# Reshaping a nanobody against a Mycoplasma single-stranded DNA-binding protein

How can a binder complement a surface that mixes charges, hydrophobic side chains and backbone polar groups, when every group it buries must give up water? This site on a Mycoplasma single-stranded DNA-binding protein posed that problem to a nanobody. All structures and binding outcomes here were predicted by modelling, not measured.

Target sequence: MVNQVFLIGRLVRNPELFETANKTEVAKITLAIQKGYKNQDGIYEVDYINCTLWRGIAKSICDYCKKGDTIAVRGKLESNRYEKDGKMVYSTDVIAEKISFISSKKEEIKKEIE

Starting nanobody: DVQLVESGGGVVQPGGSLRLSCVASGYPFSDLAMGWYRQAPGKEREKVAHIDPLDVTGYADSAKGRFTISRDESKNTVYLQMNSLRPEDTAAYYCRALNVPRLLPYWGQGTLVTVSS

A model of the two together, with the target as the first chain:
Amino acid sequence: MVNQVFLIGRLVRNPELFETANKTEVAKITLAIQKGYKNQDGIYEVDYINCTLWRGIAKSICDYCKKGDTIAVRGKLESNRYEKDGKMVYSTDVIAEKISFISSKKEEIKKEIE
Amino acid sequence: DVQLVESGGGVVQPGGSLRLSCVASGYPFSDLAMGWYRQAPGKEREKVAHIDPLDVTGYADSAKGRFTISRDESKNTVYLQMNSLRPEDTAAYYCRALNVPRLLPYWGQGTLVTVSS
Repeated sequence: MVNQVFLIGRLVRNPELFETANKTEVAKITLAIQKGYKNQDGIYEVDYINCTLWRGIAKSICDYCKKGDTIAVRGKLESNRYEKDGKMVYSTDVIAEKISFISSKKEEIKKEIE
Repeated sequence: DVQLVESGGGVVQPGGSLRLSCVASGYPFSDLAMGWYRQAPGKEREKVAHIDPLDVTGYADSAKGRFTISRDESKNTVYLQMNSLRPEDTAAYYCRALNVPRLLPYWGQGTLVTVSS
């Protein structure tokens, strides 16, 4: 059985660390991932992919990353369902298992803003 | 939750310019991916330009070189500067926001642009 996801993208906001009721550290991030092809209008669209980070990797991303940083995420898909307002809600979530920091593009952008 | 109010539309001669504004409220502006769309009578709505929370911009082929999207976080406002306007730019122009963490789209009411001689 195989369940693997590999993402490379830019953080669209600063990561924030919070705790669950059981004192488990968690962070939720959103990656901006530009498509490799143009749509009918000639625009490269962007996918925004939400990822959940637990425990040590949640703390690490909050300690070392900020808005605009490029990171790689290795993780898995997790199916969830829950009841909201009397209806079932279904989601497929990205759960990060490992992150790698890739931040060279941020430095190039800073130099151009002079 | 996100509310959008467009302004700046009007009637202009070919070759003229207009600047559209869209004021956003009800969500942190820095977390919104913003865009401009247009719909001419009898046509499908089409994307014109976008700007995301990282200030990355994209333009439709029909807009490149003539239109510029920008934003001002201090005013919670996104702009579309439209130069060298043509009769085919005549349309209702709509501001769209995507609240990035929730991936929910929100639309403004639209502002009419008419380019005629």

Numbering runs sequentially along each chain, without an antibody scheme. Each variant was built on the baseline, the best design up to that point.

## Leu54 to Phe, Tyr59 to Asn, Leu98 to Asn

In the binder, Leu54 (CDR2) lay against the target's Arg10, Val12 and Lys67, Tyr59 (CDR2) grazed its Asp41 to Ile43, and Leu98 (CDR3) rested on its Tyr48. With all three replaced, predicted binding deteriorated sharply. No reliable complex emerged, leaving the cause unresolved.

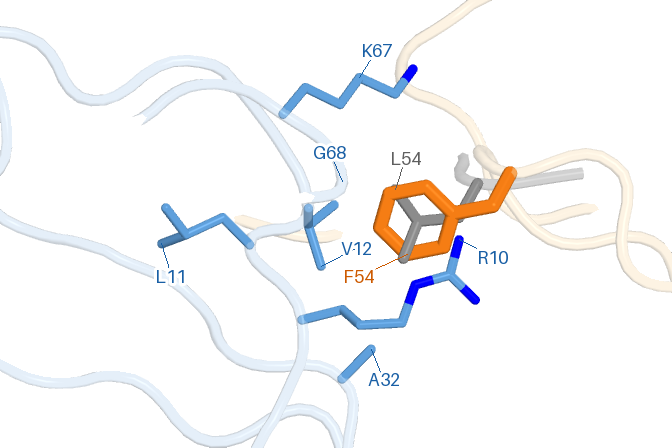
Leu54 to Phe near the target's Arg10, Val12 and Lys67, with the old side chain gray, the new one orange and target residues blue. Throughout, dashed lines are the polar contacts of just the one model drawn; the text goes by what most predictions agree on, which may be fewer bonds.

## Leu103 to Gln

Leu103, in CDR3, leaned on the target's Tyr48. With Gln there, affinity was expected to rise, and this variant became the baseline. Gln103 kept the packing and hydrogen-bonded to that tyrosine's backbone. Its amide probably supplied an anchor that leucine could not, although the binder's Ser30 lost a backbone hydrogen bond to the target's Lys67.

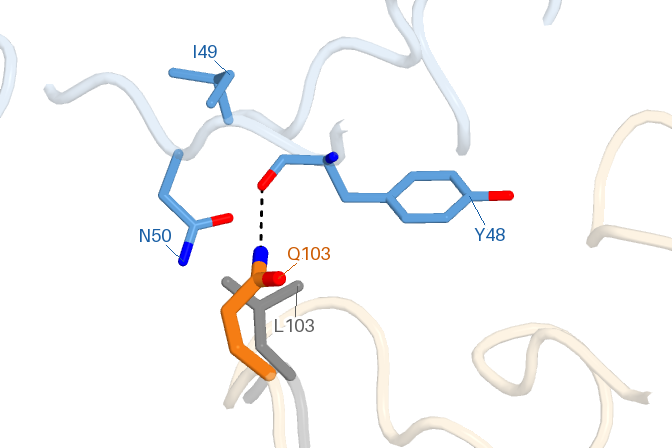
Leu103 to Gln beside the target's Tyr48, Ile49 and Asn50.

## Ala33 to Gln

Ala33, in CDR1, also touched the target's Tyr48. The Gln variant was probably a better binder, according to the model, and was carried forward. Gln33 hydrogen-bonded to Tyr48, suggesting that a longer, polar side chain made fuller use of the tyrosine than a methyl group had.

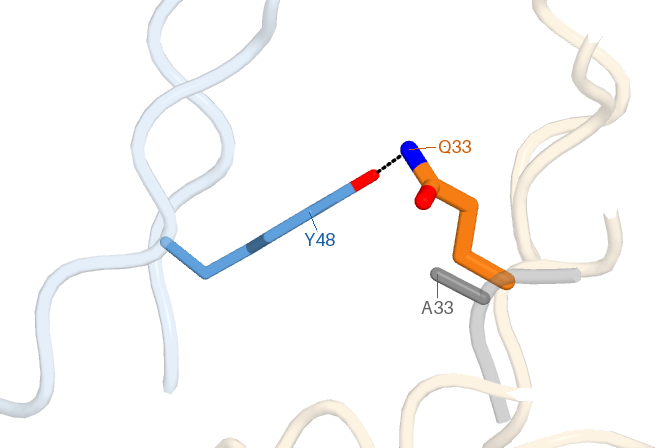
Ala33 to Gln beside the target's Tyr48.

## Leu54 to Tyr, Tyr59 to His, Leu98 to Asn

Leu54 still met the target's Arg10, Val12 and Lys67, Tyr59 brushed its Gly42 and Ile43, and Leu98 contacted its Tyr48. Computed binding fell far below the baseline, and no dependable pose was found. As in the first variant, a ring at 54 accompanied a polar residue at 98; either, or the replacement at 59, could have been responsible.

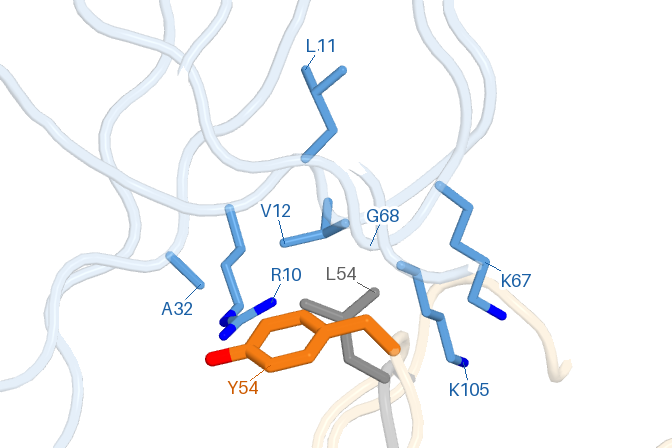
Leu54 to Tyr near the target's Arg10, Val12 and Lys67.

## Asp31 to Glu, Leu54 to Asn, Pro101 to Val

Asp31 (CDR1) formed a salt bridge with the target's Arg13, Leu54 sat against its Arg10, Val12 and Lys67, and Pro101 (CDR3) made a backbone hydrogen bond to its Asn50. Predicted affinity rose, and all three replacements joined the baseline.

Glu31 and Val101 preserved those polar links while packing against Arg13. Asn54 traded nonpolar contact for hydrogen bonds to the backbone of the target's Leu11 and Gly68, and the binder's Pro53 now met the target's Val12. Any of these gains might have contributed.

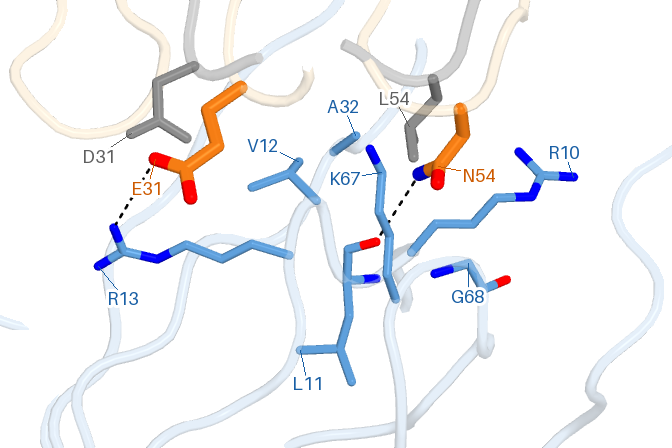
Leu54 to Asn and Asp31 to Glu, with the target's Leu11, Arg13 and Gly68.

## Pro53 to Leu, Asn54 to Leu, Val100 to Pro

Pro53 (CDR2) touched the target's Val12 and made a backbone hydrogen bond to its Lys67. Asn54 bonded to the target's backbone, while Val100 (CDR3) contacted its Val12 and Tyr48. The variant was predicted to be a much poorer binder and had no convincing pose. Leucine could not reproduce the amide's hydrogen bonds, and moving prolines may also have reshaped both loops.

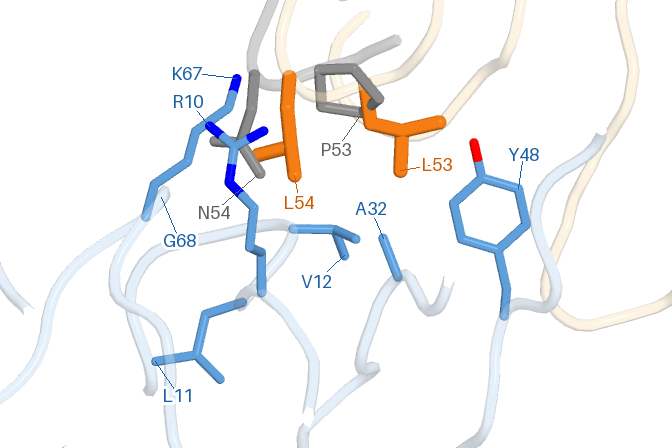
Asn54 to Leu and Pro53 to Leu near the target's Leu11, Val12, Lys67 and Gly68.

## His50 to Trp, Asp52 to Trp, Thr57 to Gln

In CDR2, His50 skimmed the target's Ile43 to Val46, Asp52 lightly touched its Ala32 and Tyr48, and Thr57 had no lasting contact. Modelled binding deteriorated greatly, with no trustworthy complex. Two tryptophans may have crowded the interface, although the lost negative charge was another candidate.

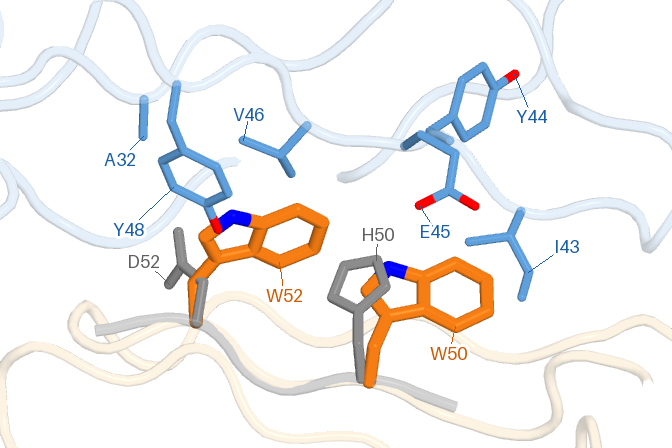
Asp52 to Trp and His50 to Trp, overlaid on the baseline pose near the target's Ala32, Glu45 and Tyr48.

## Leu104 to Ile

Leu104, in CDR3, made no consistent contact with the target. With Ile in its place, affinity was expected to hold steady, and the baseline stayed. Ile104 was equally uninvolved, which probably explained the indifference.

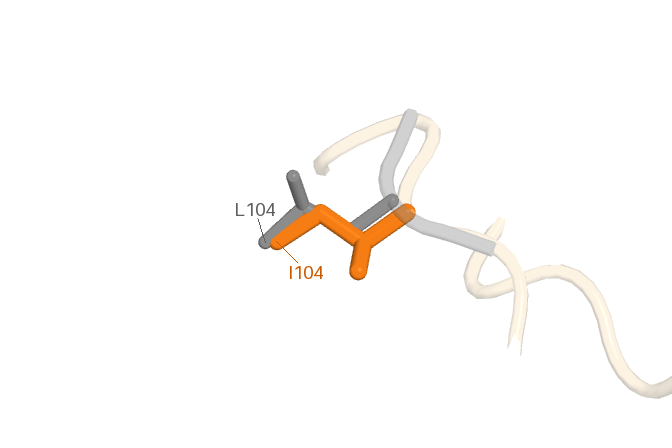
Leu104 to Ile, with no target residue near enough to draw.

## Glu31 to Trp, Asn54 to Tyr, Val56 to Asp

Glu31 paired with the target's Arg13, Asn54 bonded to its Leu11 and Gly68, and Val56 (CDR2) grazed its Arg10. The model indicated a far weaker binder.

Asp56 gained salt bridges to the target's Arg10 and Lys105, and Tyr54 packed broadly. However, Trp31 kept only packing on Arg13, and the hydrogen bonds from 54 vanished. The new contacts apparently could not repay the losses.

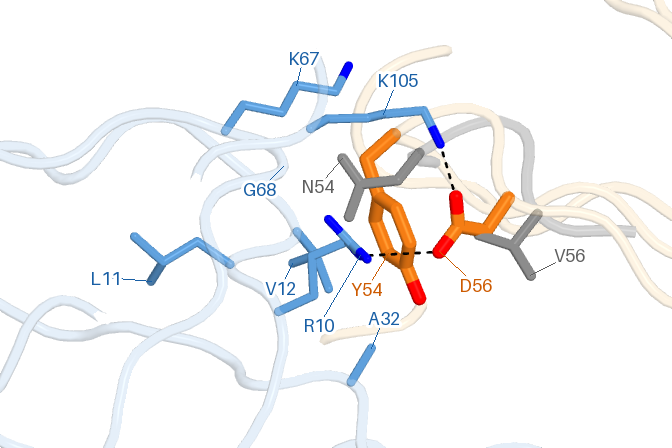
Asn54 to Tyr and Val56 to Asp near the target's Arg10, Gly68 and Lys105.

## Asp52 to Lys

Asp52 had only slight contact with the target's Ala32 and Tyr48. On replacement with Lys, predicted binding dropped steeply and no credible pose remained. Such light contacts did not explain the effect; the aspartate may have supported CDR2's shape or complemented the basic target residues nearby.

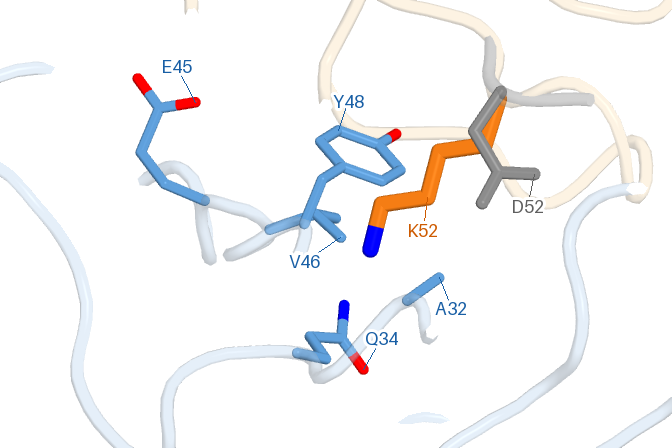
Asp52 to Lys, overlaid on the baseline pose near the target's Ala32, Val46 and Tyr48.

## Glu31 to Asp, Gln33 to Ala, Val100 to Pro

Glu31 engaged the target's Arg13, Gln33 hydrogen-bonded to its Tyr48, and Val100 spanned its Val12 and Tyr48. Affinity was computed to fall, and the variant was set aside. Asp31 lost the salt bridge, Ala33 the hydrogen bond, and Pro100 the contact with Val12. Each loss plausibly contributed.

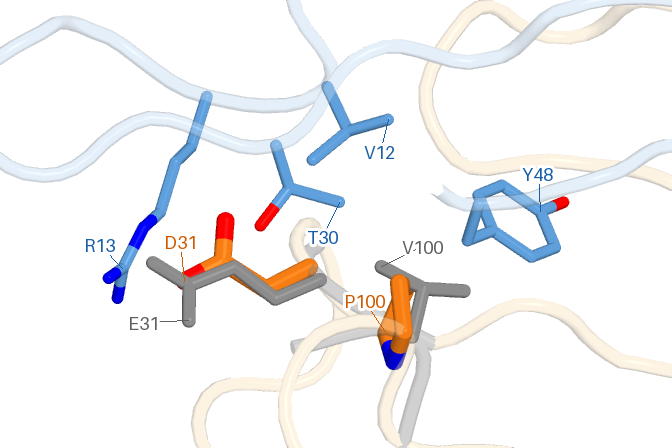
Val100 to Pro and Glu31 to Asp, with the target's Val12, Arg13 and Tyr48.

## Tyr27 to His, Glu31 to Asp, Asp52 to Asn

Tyr27 (CDR1) brushed the target's Arg13, Glu31 paired with that arginine, and Asp52 bordered the target's Ala32 and Tyr48. The prediction was a much worse binder, without a reliable pose. Asp31 had allowed a complex before, so suspicion fell on the other replacements. Every variant that removed the negative charge at 52 lost its pose, though only Lys was tested alone.

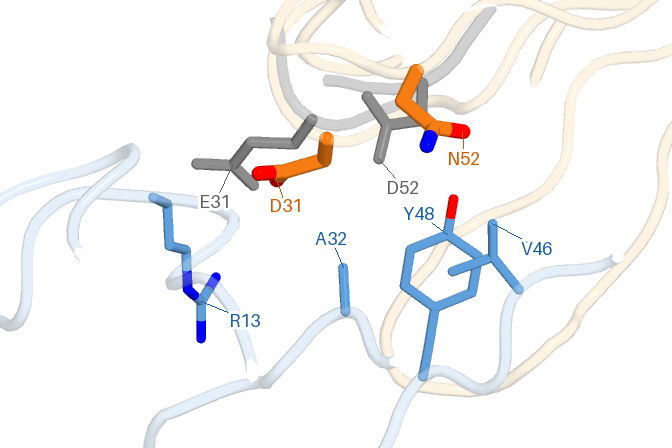
Glu31 to Asp and Asp52 to Asn, overlaid on the baseline pose near the target's Arg13, Ala32 and Tyr48.

## Asn54 to Tyr

Asn54 hydrogen-bonded to the backbone of the target's Leu11 and Gly68. With Tyr as the sole replacement, modelled binding deteriorated markedly. The ring lay against the target's Arg10 and Ala32, but both hydrogen bonds disappeared and the binder's Pro53 left the target's Val12. This spot seemed to suit a compact amide better than a bulky ring.

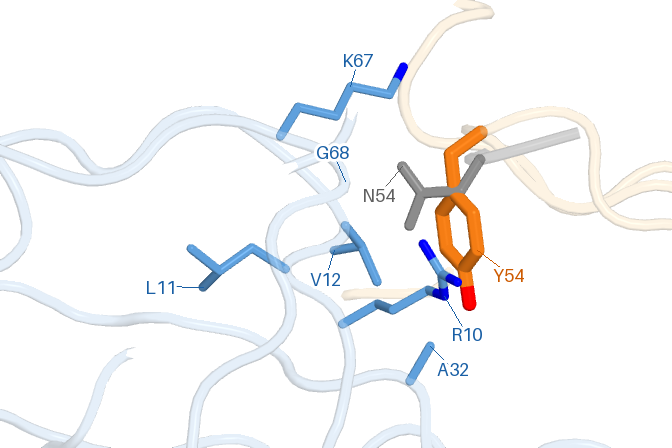
Asn54 to Tyr near the target's Arg10, Leu11, Ala32 and Gly68.

## Pro53 to Ser

Pro53 rested on the target's Val12 and bonded through its own backbone to the target's Lys67. With Ser there, expected affinity fell substantially. Ser53 hydrogen-bonded to Lys67 but lost the Val12 contact, and neighboring Asn54 lost its bond to the target's Gly68. The proline had probably both supplied packing and positioned its neighbor.

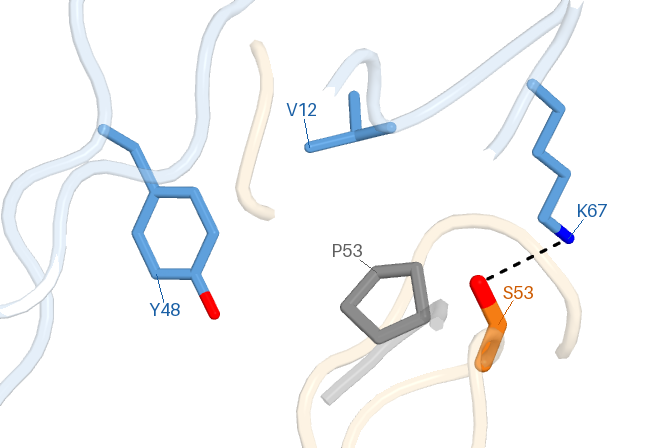
Pro53 to Ser beside the target's Val12, Tyr48 and Lys67.

## Pro53 to Ala

The same proline, contacting the target's Val12 and Lys67, was replaced with a small nonpolar residue. This was predicted to be a far poorer binder. Ala53 scarcely reached Lys67, and Asn54 again lost its bond to the target's Gly68. That pointed to the missing proline ring, more than serine's polarity, as the shared problem.

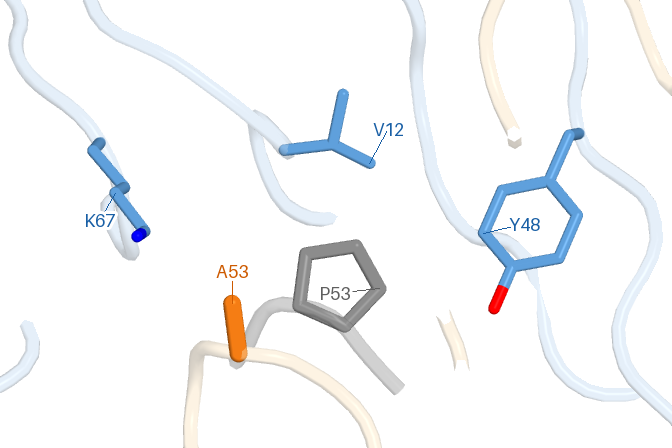
Pro53 to Ala beside the target's Val12, Tyr48 and Lys67.

## Leu98 to Tyr

Leu98 packed against the target's Tyr48. With Tyr substituted, predicted binding was essentially unchanged, and the baseline stood. Tyr98 made the same contact, suggesting that either hydrophobic surface could serve.

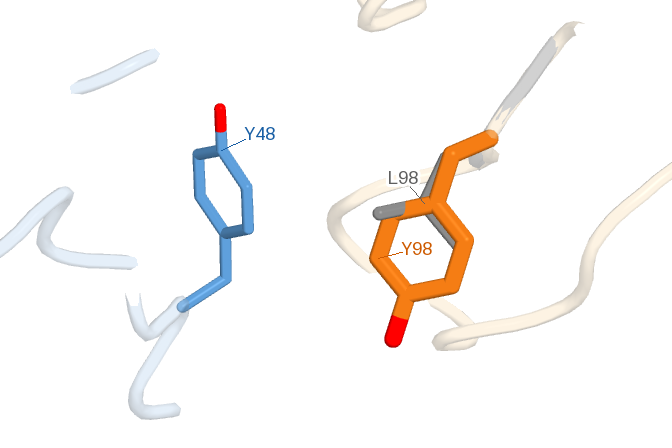
Leu98 to Tyr beside the target's Tyr48.

## The final design

The best design combined Asp31 to Glu, Ala33 to Gln, Leu54 to Asn, Pro101 to Val and Leu103 to Gln. Its interface was modelled confidently, and its predicted binding far exceeded that of the starting nanobody.

Final sequence: DVQLVESGGGVVQPGGSLRLSCVASGYPFSELQMGWYRQAPGKEREKVAHIDPNDVTGYADSAKGRFTISRDESKNTVYLQMNSLRPEDTAAYYCRALNVVRQLPYWGQGTLVTVSS

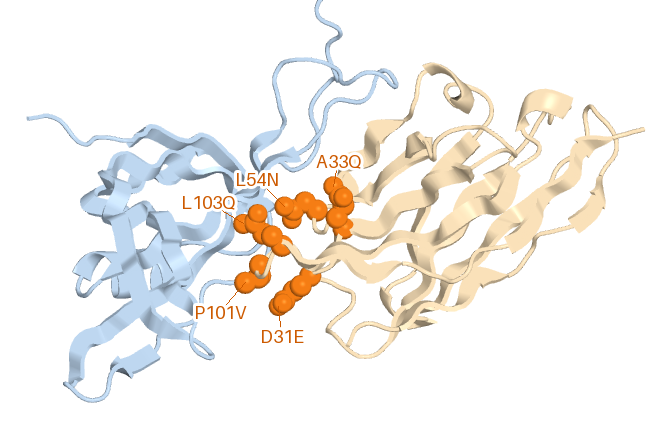
The final complex, with the target pale blue, the binder pale orange and replaced side chains as orange spheres.

## What the predictions favored

Around the target's Tyr48, the predictions favored hydrogen bonds from the binder's Gln33 and Gln103, alongside packing from Val100 and either Leu or Tyr at 98. At the target's Val12, Lys67 and nearby backbone, they favored a rigid Pro53 followed by the small amide of Asn54. The binder's Glu31 and Val101 covered the target's Arg13, although their benefit was never separated from that of Asn54. Framework Lys47, Ala60 and Asp61 held the target's Asp41 to Glu45 loop but went untested.

The predictions argued against aromatic bulk at binder position 54, against replacing Pro53, and against removing Asp52, especially for a positive charge. Overall, they favored well-placed polar groups on a preserved loop shape over larger side chains.